# A minibinder for sugar O-acetyltransferase

Our target is the sugar O-acetyltransferase from Skermanella stibiiresistens.

Target sequence: MTGPVVIVGAGGHAKVVRDALESAGFVIAGVTERDAAAAARNFPDLPYLGTDEGLADRFAPTAGYLTIGVGGACSTDGRRRLHERFSDQGYRFARVVHRMAYLAAGVQVSEGVQVMAGAVIQPGASVGAYALINTRAVVDHDCFVGAHAHVGPNATLTAAVWVGAGAFVGAGATVLPGRRIGAGALIAAGAVVTRDVPDGLRVAGVPAAPLTPRRG

Starting binder: MEEVLEAFREDFRELGYDASEEEVEEAARRFSRRAPFSPGYVENPLGRLNVRSFAEPYVMRKRQ

Backbone model:
Amino acid sequence: MTGPVVIVGAGGHAKVVRDALESAGFVIAGVTERDAAAAARNFPDLPYLGTDEGLADRFAPTAGYLTIGVGGACSTDGRRRLHERFSDQGYRFARVVHRMAYLAAGVQVSEGVQVMAGAVIQPGASVGAYALINTRAVVDHDCFVGAHAHVGPNATLTAAVWVGAGAFVGAGATVLPGRRIGAGALIAAGAVVTRDVPDGLRVAGVPAAPLTPRRG
Amino acid sequence: MEEVLEAFREDFRELGYDASEEEVEEAARRFSRRAPFSPGYVENPLGRLNVRSFAEPYVMRKRQ
């Protein structure tokens, strides 16, 4: 289903997104990237459409869809700003679901969601706009994943977990049933979250505890 | 709370869904039972997005 799609950003995450797009039968119209050498290195076989400035002259909002190729190492802010900027210009975002992902019957994913290979989303869960459910992540039954949230590779959200908008759940983290991860919170890779995490709080470890501010 | 109700009204309108007041109250009630929020929640951009993220699936279920 599928109009042509441009990948915004040509780094490492964009390679994963390309795989998902191809698995789902999308036509890829090209990539944008500030660093032309990176685009040439990572996508020598796709059209390079220049930077994301002035994209409308080369790929109008009515010509198809965008998807964000920027992943972010421990923040969702960069992806969110790109989504907001292009949405303000009238662009629509593809719903990208890898052919090897499993979405239970009735699961709803919103505009701009990316669901990568091996991810599992179980009954009753919902995934808000522009969220990223990364490789082999598990979103168990009745979870809520807010807009722009990132559920990292191999992370597990168990039953009825709430992940607030813009929250970052690091690779391999586990969140116990019913826990609430606040908007913009960061769960470090490998953490086991046993208690609710307030908005904006960064936690790490097993069991997860607030990260100590930089010494100083 | 009244700010959450108004956020749902705005989101339903933007989604093109003609929600009754009963539906707005139902959505806000379900949201408030689960969402971790504090005073001024919907004025925070990320908190406001949680409301939108909750409103979209609500509308999708009603339109099925």

Every structure and binding outcome here is a computer prediction, and none has been measured.

## The patch around target W162

Round 1: the A35->P/L46->Q variant will presumably bind more weakly than the starting design, which remains the current lead. Binder A35 rests on target W162 and binder L46 on target A183, but the variant has no reliable placement. Proline may strain helix 2, or polar glutamine may suit a nonpolar contact poorly.

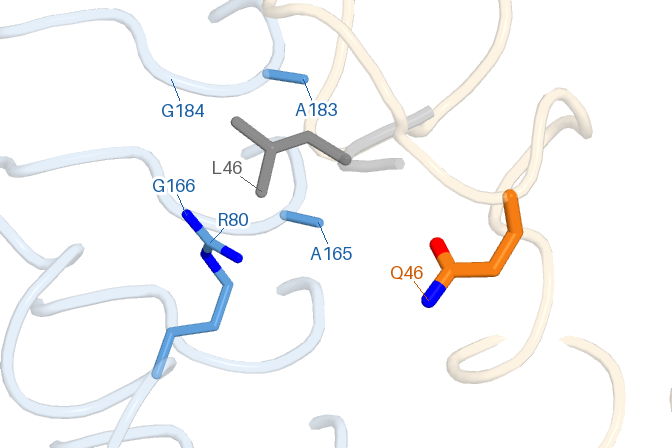
L46->Q overlaid on the earlier pose near target A165 and A183, with the old side chain gray, the new one orange and target residues blue. The close-ups each come from a single predicted structure, whose polar contacts are dashed; a bond that most other predictions lack is treated as absent in the text.

Round 2: R34->T/N50->L is a predicted loss for binding, so we drop it. Binder R34 hydrogen-bonds to the target backbone at D142 and A160, binder N50 does so at A165, and both touch target W162. The variant's pose is uncertain, but threonine probably lacks arginine's reach, and leucine's side chain cannot hydrogen-bond.

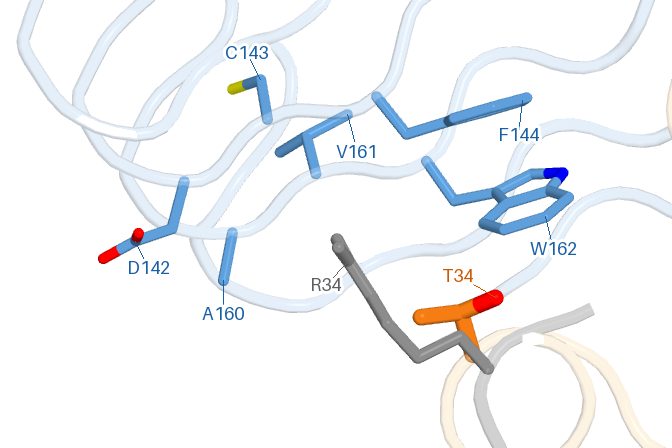
R34->T overlaid on the earlier pose, beside target D142, A160 and W162.

## Helix 3 along target F144 and S126

Round 3: relative to the current lead, S53->T/P57->Q probably binds far better, and we carry both edits forward. Binder T53 keeps serine's contact with target F144 and adds G128, while losing the G146 contact and the hydrogen bond to A147. Binder Q57 stays on target S126 and adds a bond to the Q108 backbone.

Elsewhere, binder N50 reaches target F144, and binder R61 hydrogen-bonds to target G124 and S126. Removing a proline may let helix 3 lie more evenly, though I can't separate the two edits.

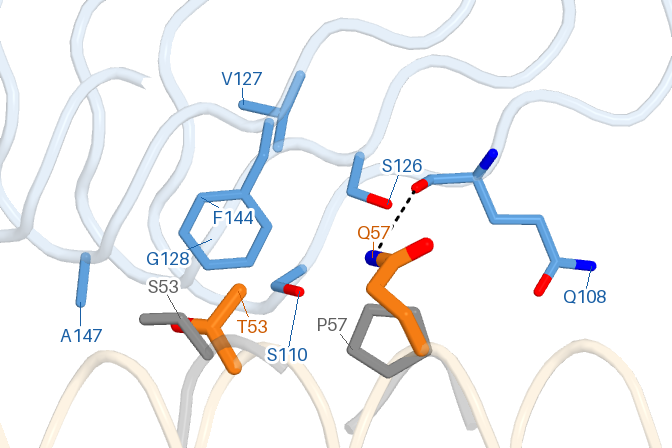
S53->T/P57->Q with target Q108, S126, G128 and F144.

Round 4: P36->G/Q57->F is likely an improvement, and becomes the current lead. Where binder P36 leans on target W162 and R180, glycine only grazes R180. Binder F57 gives up glutamine's hydrogen bond and covers target S126 and V127.

The binder also loses N50's contact with target F144, T53's with target G128, and Q64's hydrogen bond to target G106. A broad aromatic face or a more flexible loop may outweigh those losses, but the contacts alone don't explain the gain.

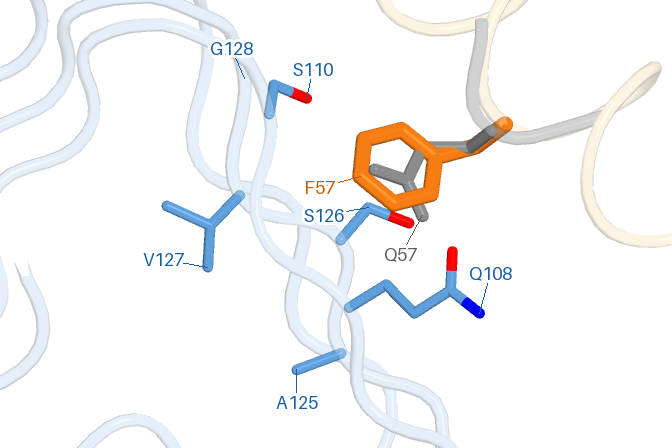
Q57->F with target Q108, S126 and V127.

Round 5: my read on A35->P/F57->L is probably a large loss in affinity, so the current lead stays. The variant finds no dependable pose. Besides touching target W162, binder A35 makes a backbone hydrogen bond to target R180, which proline could distort. Leucine may also cover target S126 and V127 less well than the flat ring.

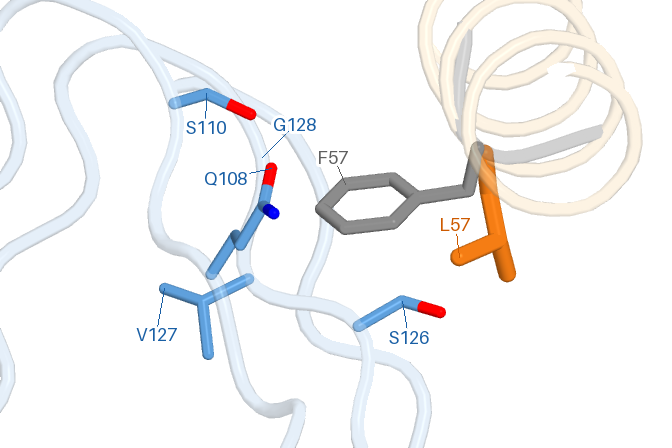
F57->L overlaid on the earlier pose, beside target S126 and V127.

Round 6: L46->H/F57->S renders the modelled binder much less sticky toward the target, and we keep neither edit. Binder L46 lies against target A165 and A183, and binder F57 against target S126 and V127. Making both polar plausibly weakens two footholds of helix 3, although the new placement is too uncertain to inspect.

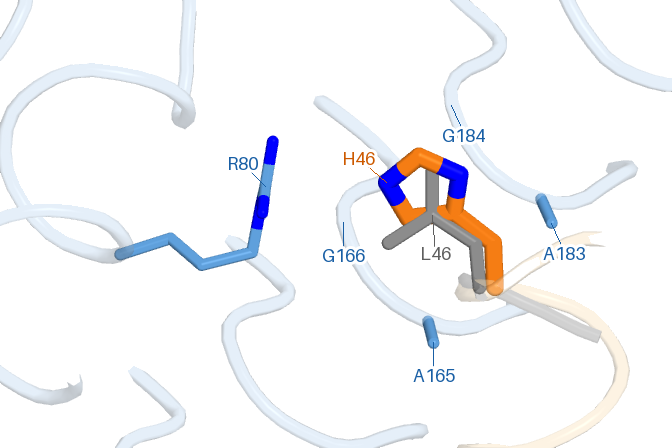
L46->H overlaid on the earlier pose, beside target R80, A165 and A183.

## The stretch from target W162 to Q108

Round 7: the R34->I/M60->T variant will presumably bind far more weakly than the current lead, so we set it aside. Its contacts can't be trusted. Still, isoleucine cannot reproduce binder R34's bonds to target D142 and A160, and threonine may be too short to replace binder M60 against target Q108.

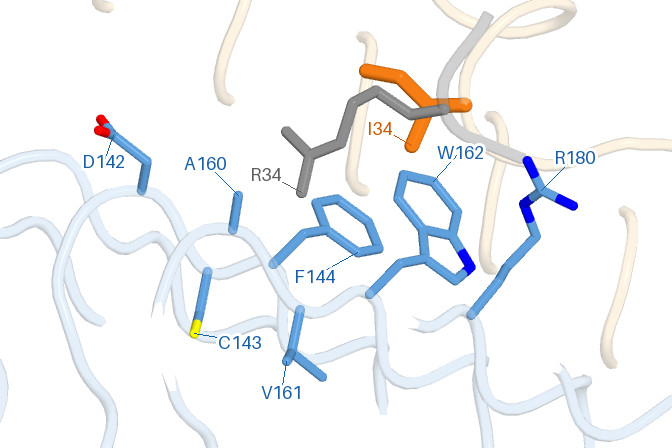
R34->I with target D142, A160 and W162.

Round 8: F54->M/M60->N is a large predicted loss for binding, and we discard it. Binder F54 nestles against two aromatic target residues, F144 and W162, while binder M60 meets target Q108. With no convincing pose for the variant, I can only suspect that it misses the ring-to-ring packing, the longer side chain at 60, or both.

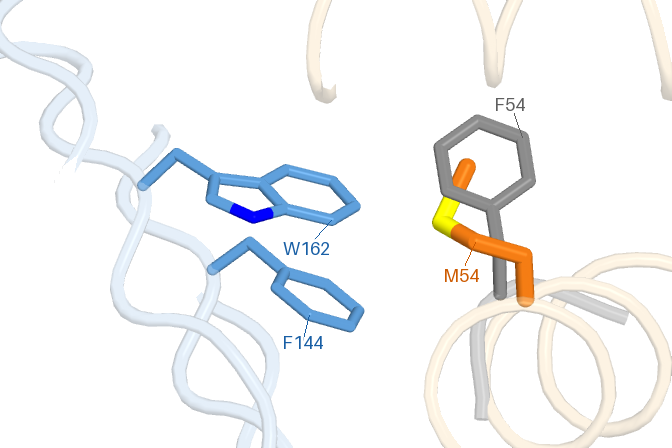
F54->M with target F144 and W162.

Round 9: relative to the current lead, L49->Y/F57->N probably binds far worse, so nothing carries forward. The variant has no clear docking position. Tyrosine may crowd the spot where binder L49 meets target A147, while small, polar asparagine offers target S126 and V127 less surface than phenylalanine does.

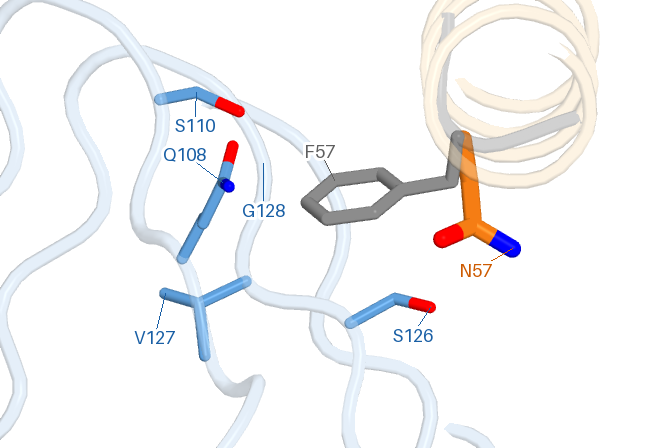
F57->N overlaid on the earlier pose, beside target S126 and V127.

Round 10: F31->M/M60->F is likely an improvement, and it becomes the current lead. The partners stay the same: binder residue 31 touches target W162, and binder residue 60 touches target Q108. The contacts therefore leave the gain unexplained. Perhaps flexible methionine settles more easily against the tryptophan, or phenylalanine gives the glutamine a broader face.

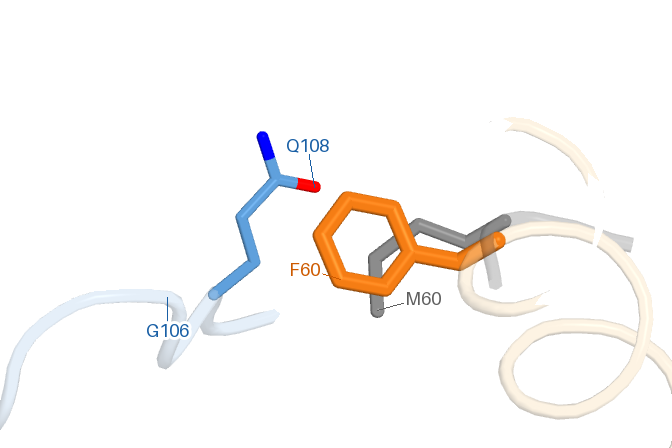
M60->F with target G106 and Q108.

## Around target A147 and A165

Round 11: my read on Y41->G/L49->A is probably a large drop in affinity, so we hold the current lead. Binder Y41 only brushes target W162, and glycine keeps no consistent contact. Alanine merely skims target A147 and A165, where leucine sits against A147.

Binder M31 also loses target W162, while binder S38 and P39 pick up target D199. That suggests a shifted loop whose new contacts don't repay the lost packing.

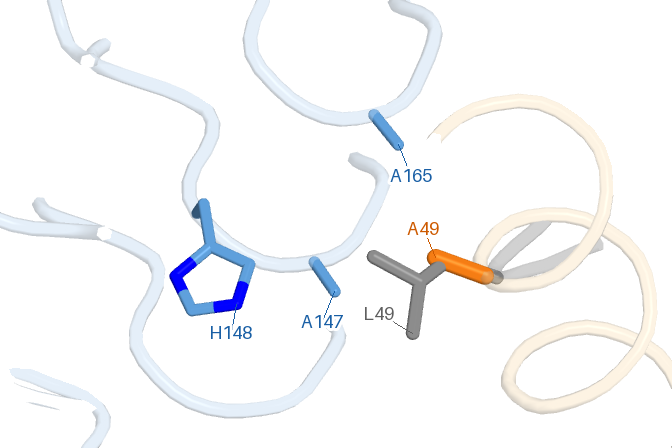
L49->A with target A147, H148 and A165.

Round 12: L46->I/N50->L is expected to make the binder much less sticky, and we leave it behind. No credible pose emerges. As in round 2, leucine cannot make binder N50's hydrogen bond to the target A165 backbone. Isoleucine, branched nearer its own backbone, may also fit target A165 and A183 less comfortably than binder L46.

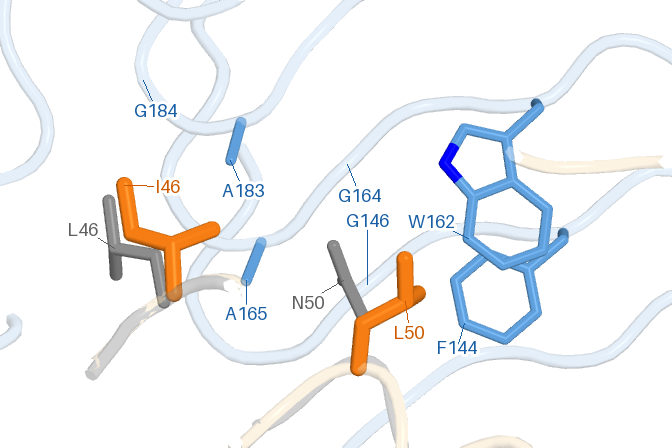
L46->I/N50->L overlaid on the earlier pose, beside target W162, A165 and A183.

## The face of helix 3 and the end of helix 2

Round 13: the L49->E/F57->L variant will presumably bind far more weakly than the current lead, which stays. Its placement is unresolved. Glutamate brings a charge to binder L49's nonpolar contact with target A147, and leucine again removes the ring over target S126 and V127. Either could be responsible.

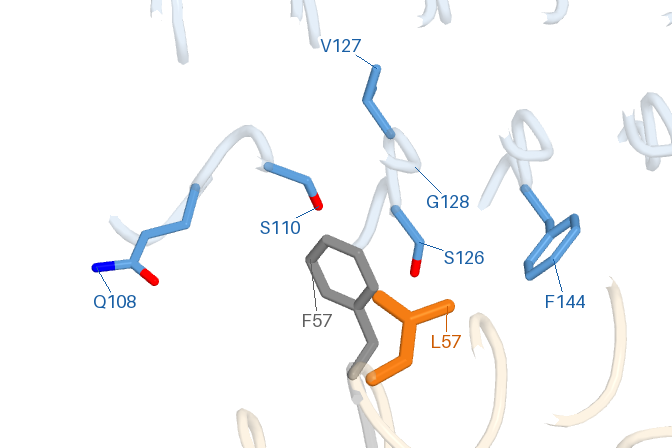
F57->L overlaid on the earlier pose, beside target S126, V127 and F144.

Round 14: T53->V/E56->R is a large computed loss for binding, so we pass on it. Binder T53 rests on target F144, and binder E56 just grazes target S110. Those contacts hardly explain why the variant has no settled pose. Valine keeps threonine's shape, so the missing hydroxyl or the charge reversal at 56 may matter.

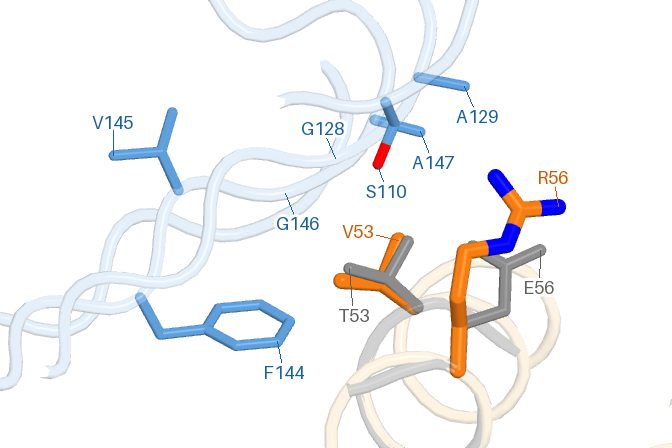
T53->V/E56->R overlaid on the earlier pose, beside target S110 and F144.

Round 15: relative to the current lead, R34->K/L46->E probably binds far worse, and isn't kept. Lysine still touches target W162 but loses arginine's hydrogen bonds to the backbone of D142, A160 and V161, suggesting that positive charge alone is insufficient. Binder E46 still meets target A165 and A183, possibly at the cost of partly burying a charge. Binder R61 also loses its bond to target A125.

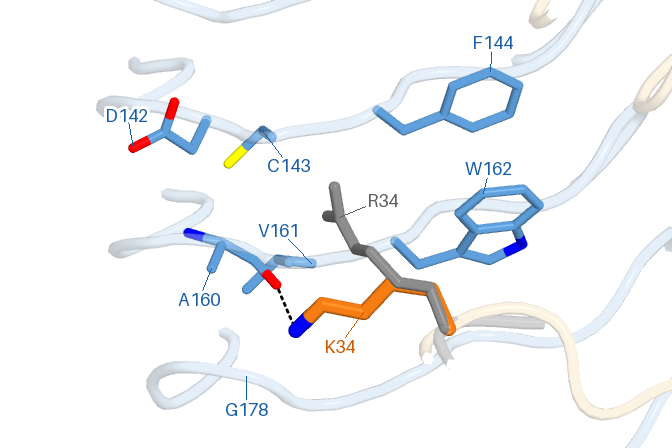
R34->K with target D142, A160, V161 and W162.

Round 16: L49->A/E56->Y is likely a major setback, and the current lead stands. The variant can't be placed with confidence. Alanine probably thins the contact with target A147, as in round 11, while bulky tyrosine may fit poorly where binder E56 lightly meets target S110.

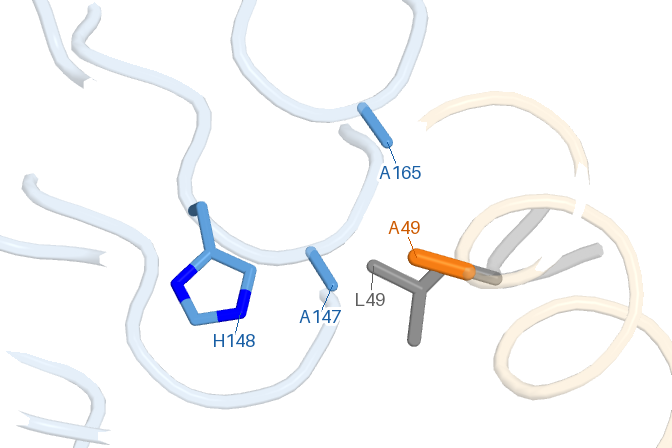
L49->A with target A147, H148 and A165.

## The whole interface

The best design comes from round 10 and is predicted to bind far better than the start. Its net edits are F31->M/P36->G/S53->T/P57->F/M60->F.

Final binder: MEEVLEAFREDFRELGYDASEEEVEEAARRMSRRAGFSPGYVENPLGRLNVRTFAEFYVFRKRQ

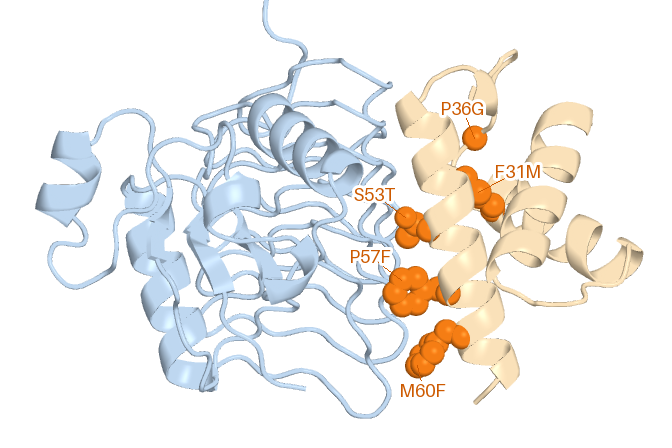
The final complex, with the target pale blue, the binder pale orange and side chains that differ from the start as orange spheres.

So what does this target want? Every round pairs two edits, so preferences at single positions are inferences. The predictions favor surrounding target W162 with binder M31, R34, A35, N50 and F54, while binder T53 and aromatic F54 cover target F144. They favor polar groups that reach the target's backbone: arginine at binder position 34, asparagine at 50 and the unedited arginine at 61.

Along helix 3, they favor leucines at 46 and 49 against the target's alanines, and phenylalanines at 57 and 60 over target S126, V127 and Q108. They argue against polar or charged replacements for those leucines, shrinking binder residue 49, removing the rings at 54 or 57, putting proline at 35, or giving up the hydrogen bonds at 34 and 50. Even lightly engaged binder Y41 and E56 seem best left alone.